# Mutations in a minibinder against putative phosphatase H16_A0669

The target was putative phosphatase H16_A0669 from Streptococcus pneumoniae, or possibly one domain of it. Its site comprised largely hydrophobic helical surfaces and an adjoining strand edge.

Target sequence: MNNLTLLKEYNFRDLGNHLTQTGQKIKPKTLFRSSKLFGISKIDVDLLQSYGITKVIDFRSANEIKKAPDPDIKNIKNIVIPIFYNDDSELTEFPIEFFNKSDAGFQHMIKTYDQMINQKQSKLGYKKFFKLLLSHPKDESLLFHCSMGKDRTGIASLFLLYILGVDMNDIFHDYLLSNKYLINRLVR

Starting 90-residue binder: MKELRRRVRRKRKARLSFKPKNYKKNLKELEKKYKRSRRRKKNKDEREELEEKLNKIIAMYLIVVLLKPNDPVDDEDEVEQIEDKLLEED

Here is the predicted structure of the unmutated complex.
Amino acid sequence: MNNLTLLKEYNFRDLGNHLTQTGQKIKPKTLFRSSKLFGISKIDVDLLQSYGITKVIDFRSANEIKKAPDPDIKNIKNIVIPIFYNDDSELTEFPIEFFNKSDAGFQHMIKTYDQMINQKQSKLGYKKFFKLLLSHPKDESLLFHCSMGKDRTGIASLFLLYILGVDMNDIFHDYLLSNKYLINRLVR
Amino acid sequence: MKELRRRVRRKRKARLSFKPKNYKKNLKELEKKYKRSRRRKKNKDEREELEEKLNKIIAMYLIVVLLKPNDPVDDEDEVEQIEDKLLEED
């Protein structure tokens, strides 16, 4: 019934309307990001279709997908681009919570982000993501996600916003929005 | 517009090359402050403020590391094609 909030618990948002340093804007209703789509309602499916989304790019490993597959949605092609091949690198907690656990937990977070940036397989995954953006029809929309839509998806968004010339402070702010979206979901 | 965007990109890359050392040092300093604040059970607002600062510094560190050594689209023609596809027309 509340259509604007139906994808709220999925860290879902439009990347449009970010302003570039040259004064242009990213087209709204073109690129979306979220968490995994496992468990979305039919109303959520209809909402995604209403945005004109024709591709969903899933950054998850095969094991993550097996445990919580995205729904098969009419006229939407699912494309899997794993950033990691296994679950060992998934970060399910906020950065500050890794401080709370131990020095080893914090070092694991740093190692995971370093892998997303510098590991060959992860770099090839992000290059493939941008090749798909190049080939995607101009008048169609696209959704990309990982498990929580925070880290692997956040890195993709960071690369995109940087390439498009968005101001660095706005890029930092956008990256941190997942913390607010996911904290609010947990409190509920 | 394309040439202006190229100039902005070059200027930004030059500015970012300076920042990684500062962010790593700042992260270590905030880590110490946060761990001590948690042990002393500082009030909730002070802890939330430190958490937001730490998350911002972590994000800044990750962004600077990402942008300096690795660019998933290093071909200027491909960058311009992405811009043409995703930016609103004038």
């Amino acid at each position: 019934m509340n259509n604007l909030t139906l994808l709220k618990e999925y860290n879902f948002r439009d990347l449009g309307n970010h302003l570039t340093q040259t004064g242009q804007k990213i087209k709204p209703k073109t690129l979306f990001r979220s968490s995994k789509l496992f468990g979305i309602s039919k109303i959520d499916v209809d909402l995604l279709q209403s945005y004109g989304i024709t591709k969903v790019i899933d950054f998850r490993s095969a094991n993550e997908i097996k445990k919580a597959p995205d729904p098969d949605i009419k006229n939407i092609k699912n494309i899997v681009i794993p950033i990691f091949y296994n679950d060992d690198s998934e970060l399910t907690e906020f950065p500050i919570e890794f401080f709370n656990k131990s020095d080893a937990g914090f070092q694991h977070m740093i190692k995971t982000y370093d892998q997303m940036i510098n590991q060959k397989q992860s770099k090839l995954g992000y290059k493939k993501f941008f090749k798909l953006l190049l080939s995607h029809p101009k008048d169609e929309s696209l959704l990309f996600h990982c498990s929580m839509g925070k880290d692997r998806t956040g890195i993709a968004s960071l690369f995109l916003l940087y390439i498009l010339g968005v101001d660095m402070n706005d890029i930092f702010h956008d990256y941190l929005l997942s913390n607010k979206y996911l904290i609010n979901r947990l409190v509920r | 517009m394309k040439e202006l965007r190229r100039r902005v990109r070059r200027k930004r890359k030059a500015r970012l090359s300076f920042k990684p050392k500062n962010y790593k040092k700042n992260l270590k300093e905030l880590e110490k402050k946060y761990k001590r604040s948690r042990r002393r059970k500082k009030n909730k607002d002070e802890r939330e403020e430190l958490e937001e600062k730490l998350n911002k510094i972590i994000a800044m560190y990750l962004i600077v590391v990402l942008l300096k050594p690795n660019d998933p689209v290093d071909d200027e023609d491909e960058v311009e094609q992405i811009e043409d596809k995703l930016l609103e027309e004038d």

All structures and binding outcomes described here came from computation, not experiment.

## Candidate 1: E83D

Under E83D, interaction with the target was predicted to be disfavoured relative to the starting design. In binder helix 3, Glu83 had rested against target Leu164. Aspartate, a methylene shorter, may have lacked that reach, but the complex could not be modelled reliably.

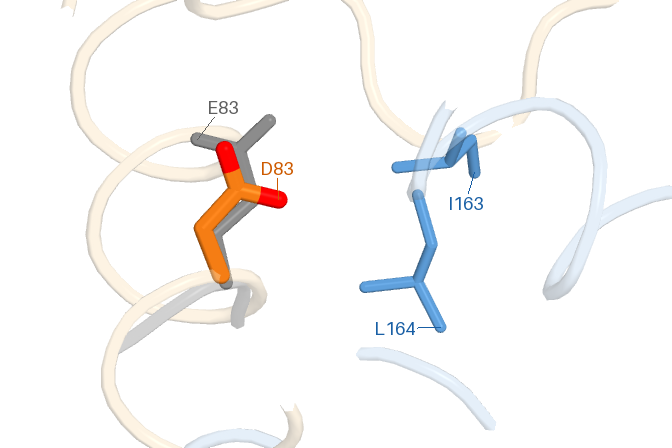
E83D beside target Ile163 and Leu164, with the old side chain gray, the new one orange and target residues blue. The close-ups each come from a single predicted structure, whose polar contacts are dashed; the text goes by what most predictions agree on, which may be fewer bonds.

## Candidate 2: L27W+Y34K+D71Y

The L27W+Y34K+D71Y mutations compromised predicted affinity. In binder helix 1, Leu27 had contacted target Phe106, and Tyr34 target Ile96 and Phe99; loop residue Asp71 had grazed target Ile163. Added bulk or charge may have suited these nonpolar partners poorly, although no dependable pose emerged.

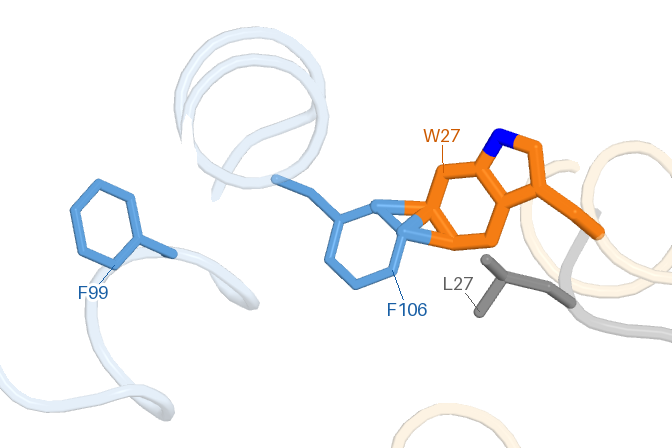
L27W with target Phe99 and Phe106.

## Candidate 3: R5S+R12Y+Y34L

Carrying R5S+R12Y+Y34L, the binder was greatly impaired in predicted binding, and its placement was uncertain. Its Arg5 had hydrogen-bonded to target Gln24, and its Arg12 to the target backbone at Tyr162 and Val166. Losing these long donors from helix 1 plausibly mattered, but so might losing the ring of binder Tyr34.

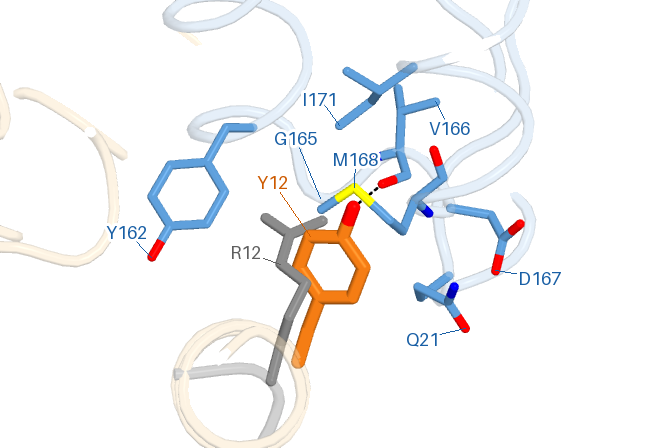
R12Y with target residues including Tyr162, Val166 and Met168.

## Candidate 4: K13R+D84E+L86M

With K13R+D84E+L86M, the binder was expected to bind about as tightly as the starting design, which was retained. Binder positions 13 and 84 remained peripheral. Met86 preserved leucine's backbone hydrogen bond to target Lys27 and its contacts with Leu31 and Leu164, adding Leu133, consistent with a conservative hydrophobic exchange.

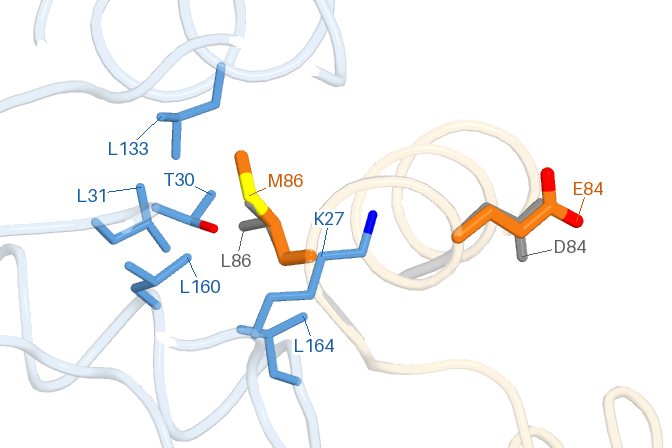
L86M+D84E with target Lys27, Leu31, Leu133 and Leu164.

## Candidate 5: K35R+E88R

Under K35R+E88R, the modelled interaction was essentially unaffected, and neither mutation was kept. Binder Arg35 reached target Asp103. On the binder strand, Arg88 lost glutamate's salt bridge to target Lys25 but kept the backbone hydrogen bonds, suggesting that strand pairing mattered more than charge.

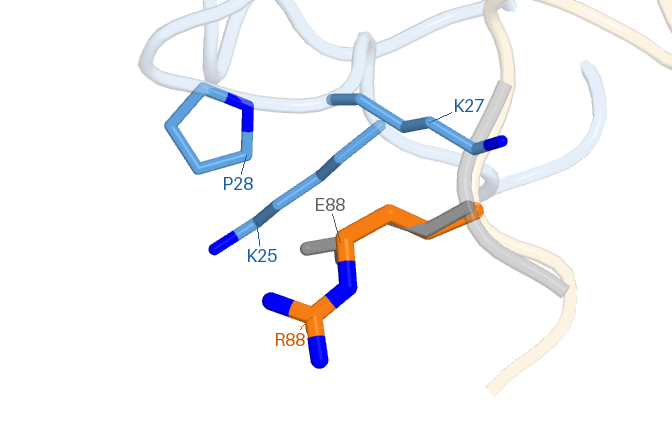
E88R with target Lys25, Lys27 and Pro28.

## Candidate 6: A59M+I82L+E88V

The A59M+I82L+E88V mutations boosted predicted affinity, giving a new running best. In binder helix 2, Met59 retained alanine's contact with target Tyr175 and exchanged Leu176 for Tyr113. In helix 3, Leu82 reached target Phe130 and Leu133 as well as Leu134, isoleucine's partner. Binder Val88 kept the backbone pairing with target Lys25 without the salt bridge. Fuller hydrophobic packing probably helped, although no mutation was tested alone.

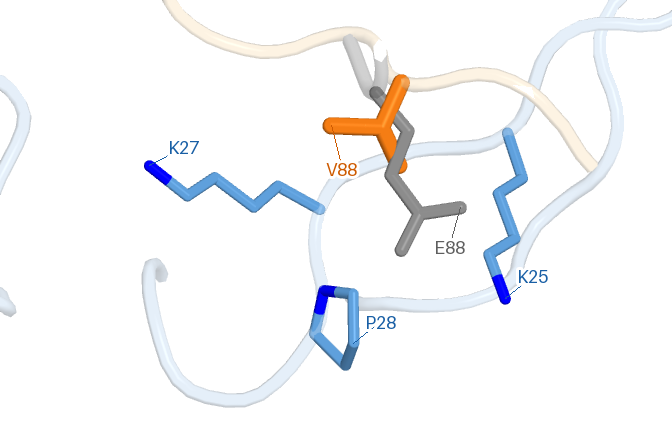
E88V with target Lys25, Lys27 and Pro28.

## Candidate 7: R5K+L27I+L86Q

Carrying R5K+L27I+L86Q, the binder fell far below the running best in predicted binding. Its Arg5 had hydrogen-bonded to target Gln24, its Leu27 had met target Ile110, and its Leu86 had lain against target Leu31 and Leu164. Polar glutamine may have been costly among those leucines, but the new pose was too uncertain to tell.

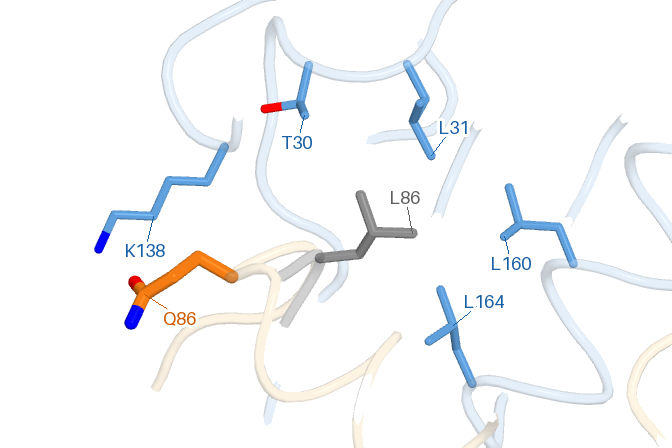
L86Q with target Leu31, Leu160 and Leu164.

## Candidate 8: P20I

With P20I, the binder was expected to bind more tightly, and the mutation was carried forward. Neither residue contacted the target steadily. Further along helix 1, binder Tyr34 and Lys35 gained contact with target Phe106, and binder Arg38 hydrogen-bonded to the backbone of target Ser102, while some other contacts lapsed. Removing proline may have acted indirectly by regularising the helix.

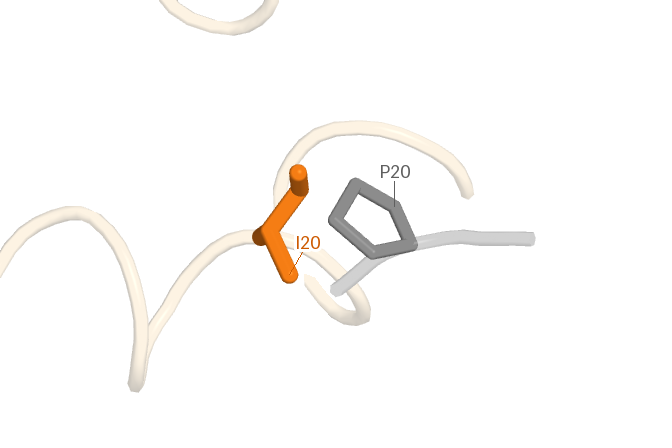
P20I, with the old binder laid onto the new pose and no target residue near enough to draw.

## Candidate 9: L54I+K85L+L86Y

Under L54I+K85L+L86Y, the computed interaction was about the same, and the running best stood. Binder Ile54 lost leucine's contacts with target Ile96, Phe106 and Met109. Binder Leu85 gave up lysine's hydrogen bonds to the target backbone at Leu133, Leu134 and His136, whereas Tyr86 formed its own at Leu133. Gains and losses may have cancelled.

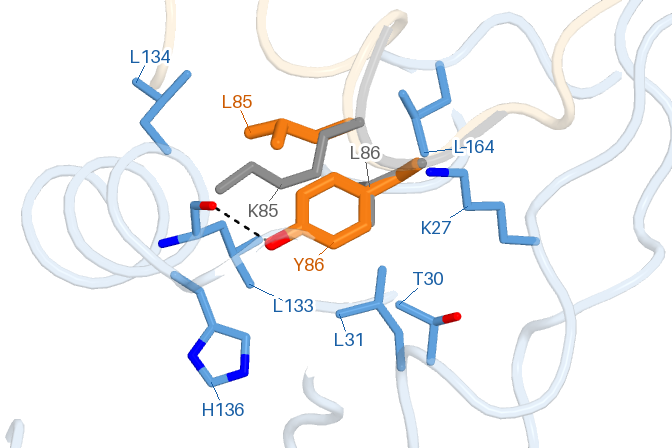
L86Y+K85L with target Lys27, Leu31, Leu133, Leu134 and His136.

## Candidate 10: R5H+E83T

The R5H+E83T mutations reduced predicted affinity. Binder His5 preserved arginine's contacts with target Thr22 and Gln24, while binder position 83 stayed marginal beside target Leu164. The contacts with target Phe106 and Ser102 gained under P20I disappeared. Shortening residue 83 may have contributed, as with E83D, but local contacts did not explain the decline.

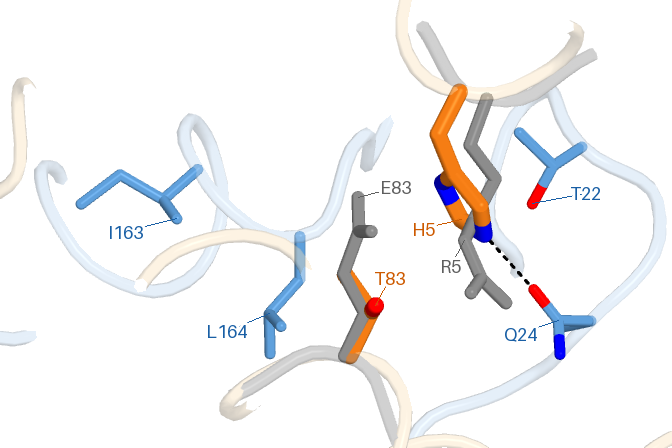
R5H+E83T with target Thr22, Gln24, Ile163 and Leu164.

## Candidate 11: Q81N

Carrying Q81N, the binder was essentially unchanged in predicted binding, and the mutation was not adopted. Both amides only brushed target Leu134, so length probably mattered little at this helix 3 position.

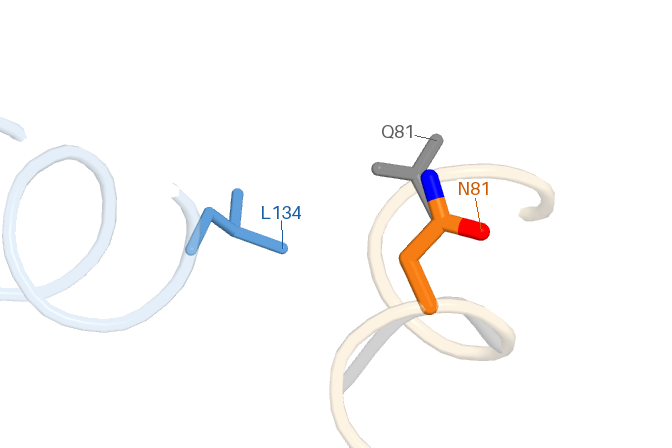
Q81N with target Leu134.

## Candidate 12: M60K+P69Y

With M60K+P69Y, the binder was expected to bind far more tightly and became the running best. Neither original helix 2 residue had made steady target contact. Lys60 now lay against target Phe172, whose ring could suit lysine's aliphatic stem and positive charge, and the Tyr69 backbone hydrogen-bonded to target Lys123.

The pose shifted, bringing binder Arg12, Tyr23 and Ile58 against target Met168, Phe172 and Phe106, respectively, while binder Tyr34 and Lys35 left that last ring. Replacing proline may have helped reseat the helix, but the contributions of the mutations could not be separated.

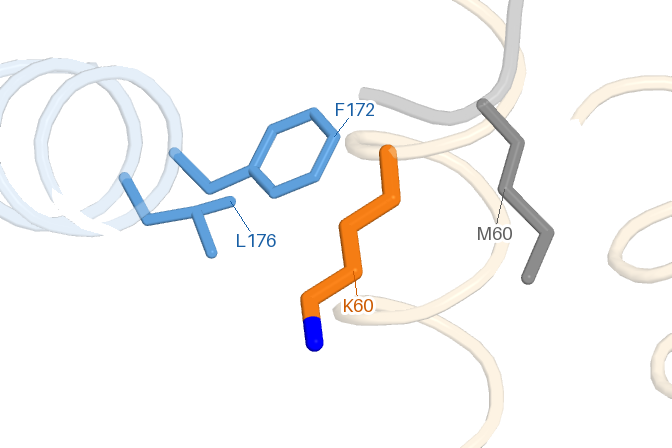
M60K with target Phe172 and Leu176.

## Candidate 13: L67Y+V73L+L86F

Under L67Y+V73L+L86F, interaction was predicted to be strongly disfavoured. Binder Leu67 had nestled among target Phe159, Tyr162 and Met168, whereas Tyr67 made no lasting contact. Binder Leu73 and Phe86 retained their predecessors' partners, but the pose moved, undoing the recent gains at binder positions 12, 23 and 58. Tyrosine may have been too bulky for position 67.

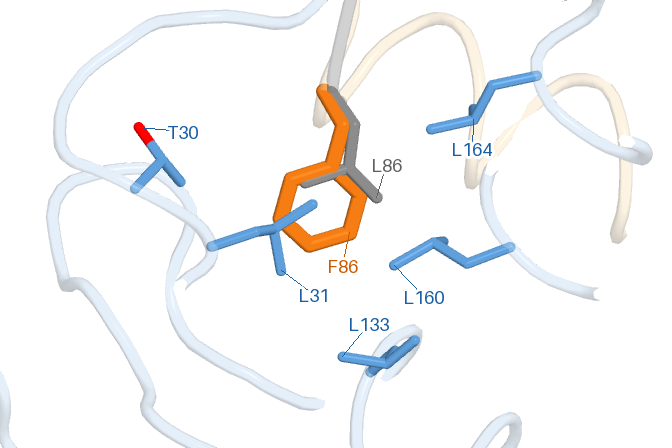
L86F with target Thr30, Leu31, Leu133 and Leu164.

## Candidate 14: N55Q+P72Q

The N55Q+P72Q mutations compromised modelled affinity. Binder Asn55 had skimmed target Arg185, and Gln55 reached target Leu186. In the binder loop, Pro72 had fitted against target Tyr126, Lys127, Phe130 and Phe159. Glutamine kept the aromatic neighbours and hydrogen-bonded to the Lys127 backbone, but perhaps suited this patch less than proline's rigid, nonpolar ring.

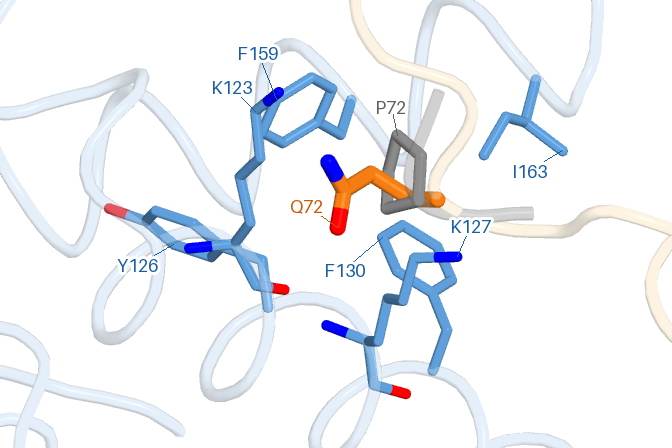
P72Q with target Tyr126, Lys127, Phe130 and Phe159.

## Candidate 15: E31T+K56M

Carrying E31T+K56M, the binder roughly matched the running best in predicted binding and did not replace it. Binder position 31 lacked a stable partner before and after. Met56, unlike lysine, reached target Leu176, without evident benefit.

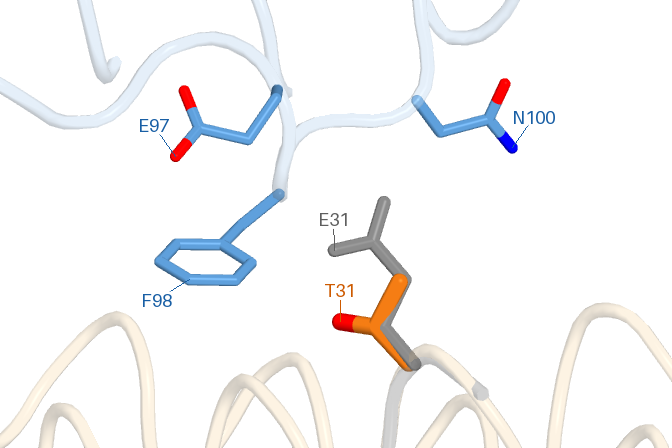
E31T with target Glu97, Phe98 and Asn100.

## Final design: P20I+A59M+M60K+P69Y+I82L+E88V

Candidate 12 was the overall best, with a confidently modelled interface and far better predicted binding than the starting design.

Final sequence: MKELRRRVRRKRKARLSFKIKNYKKNLKELEKKYKRSRRRKKNKDEREELEEKLNKIIMKYLIVVLLKYNDPVDDEDEVEQLEDKLLVED

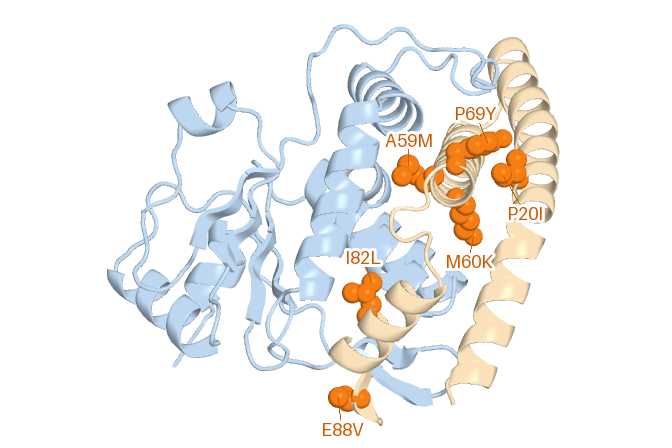
The final complex, with the target pale blue, the binder pale orange and side chains differing from the start as orange spheres.

## What the target wanted from a binder

The predictions favoured a hydrophobic helix 2 face, with binder Met59, Leu62, Ile63, Leu66 and Leu67 covering the surface around target Tyr113, Phe159, Phe172 and Tyr175. They also favoured replacing binder Pro20, and pairing Lys60 with Tyr69. Nonpolar binder Pro72, Val73 and Leu82 surrounded target Phe130.

Binder Arg5 and Arg12 supplied hydrogen-bond donors, while positions 86 and 88 paired with the backbone of target Lys27 and Lys25. Binder position 88 needed no negative charge, and position 86 accommodated leucine or, alongside other mutations, methionine or tyrosine.

The predictions argued against shortening binder Glu83. Less certainly, because the mutations came in groups, they argued against removing Arg12, introducing tyrosine at position 67, or placing glutamine at position 72 or 86.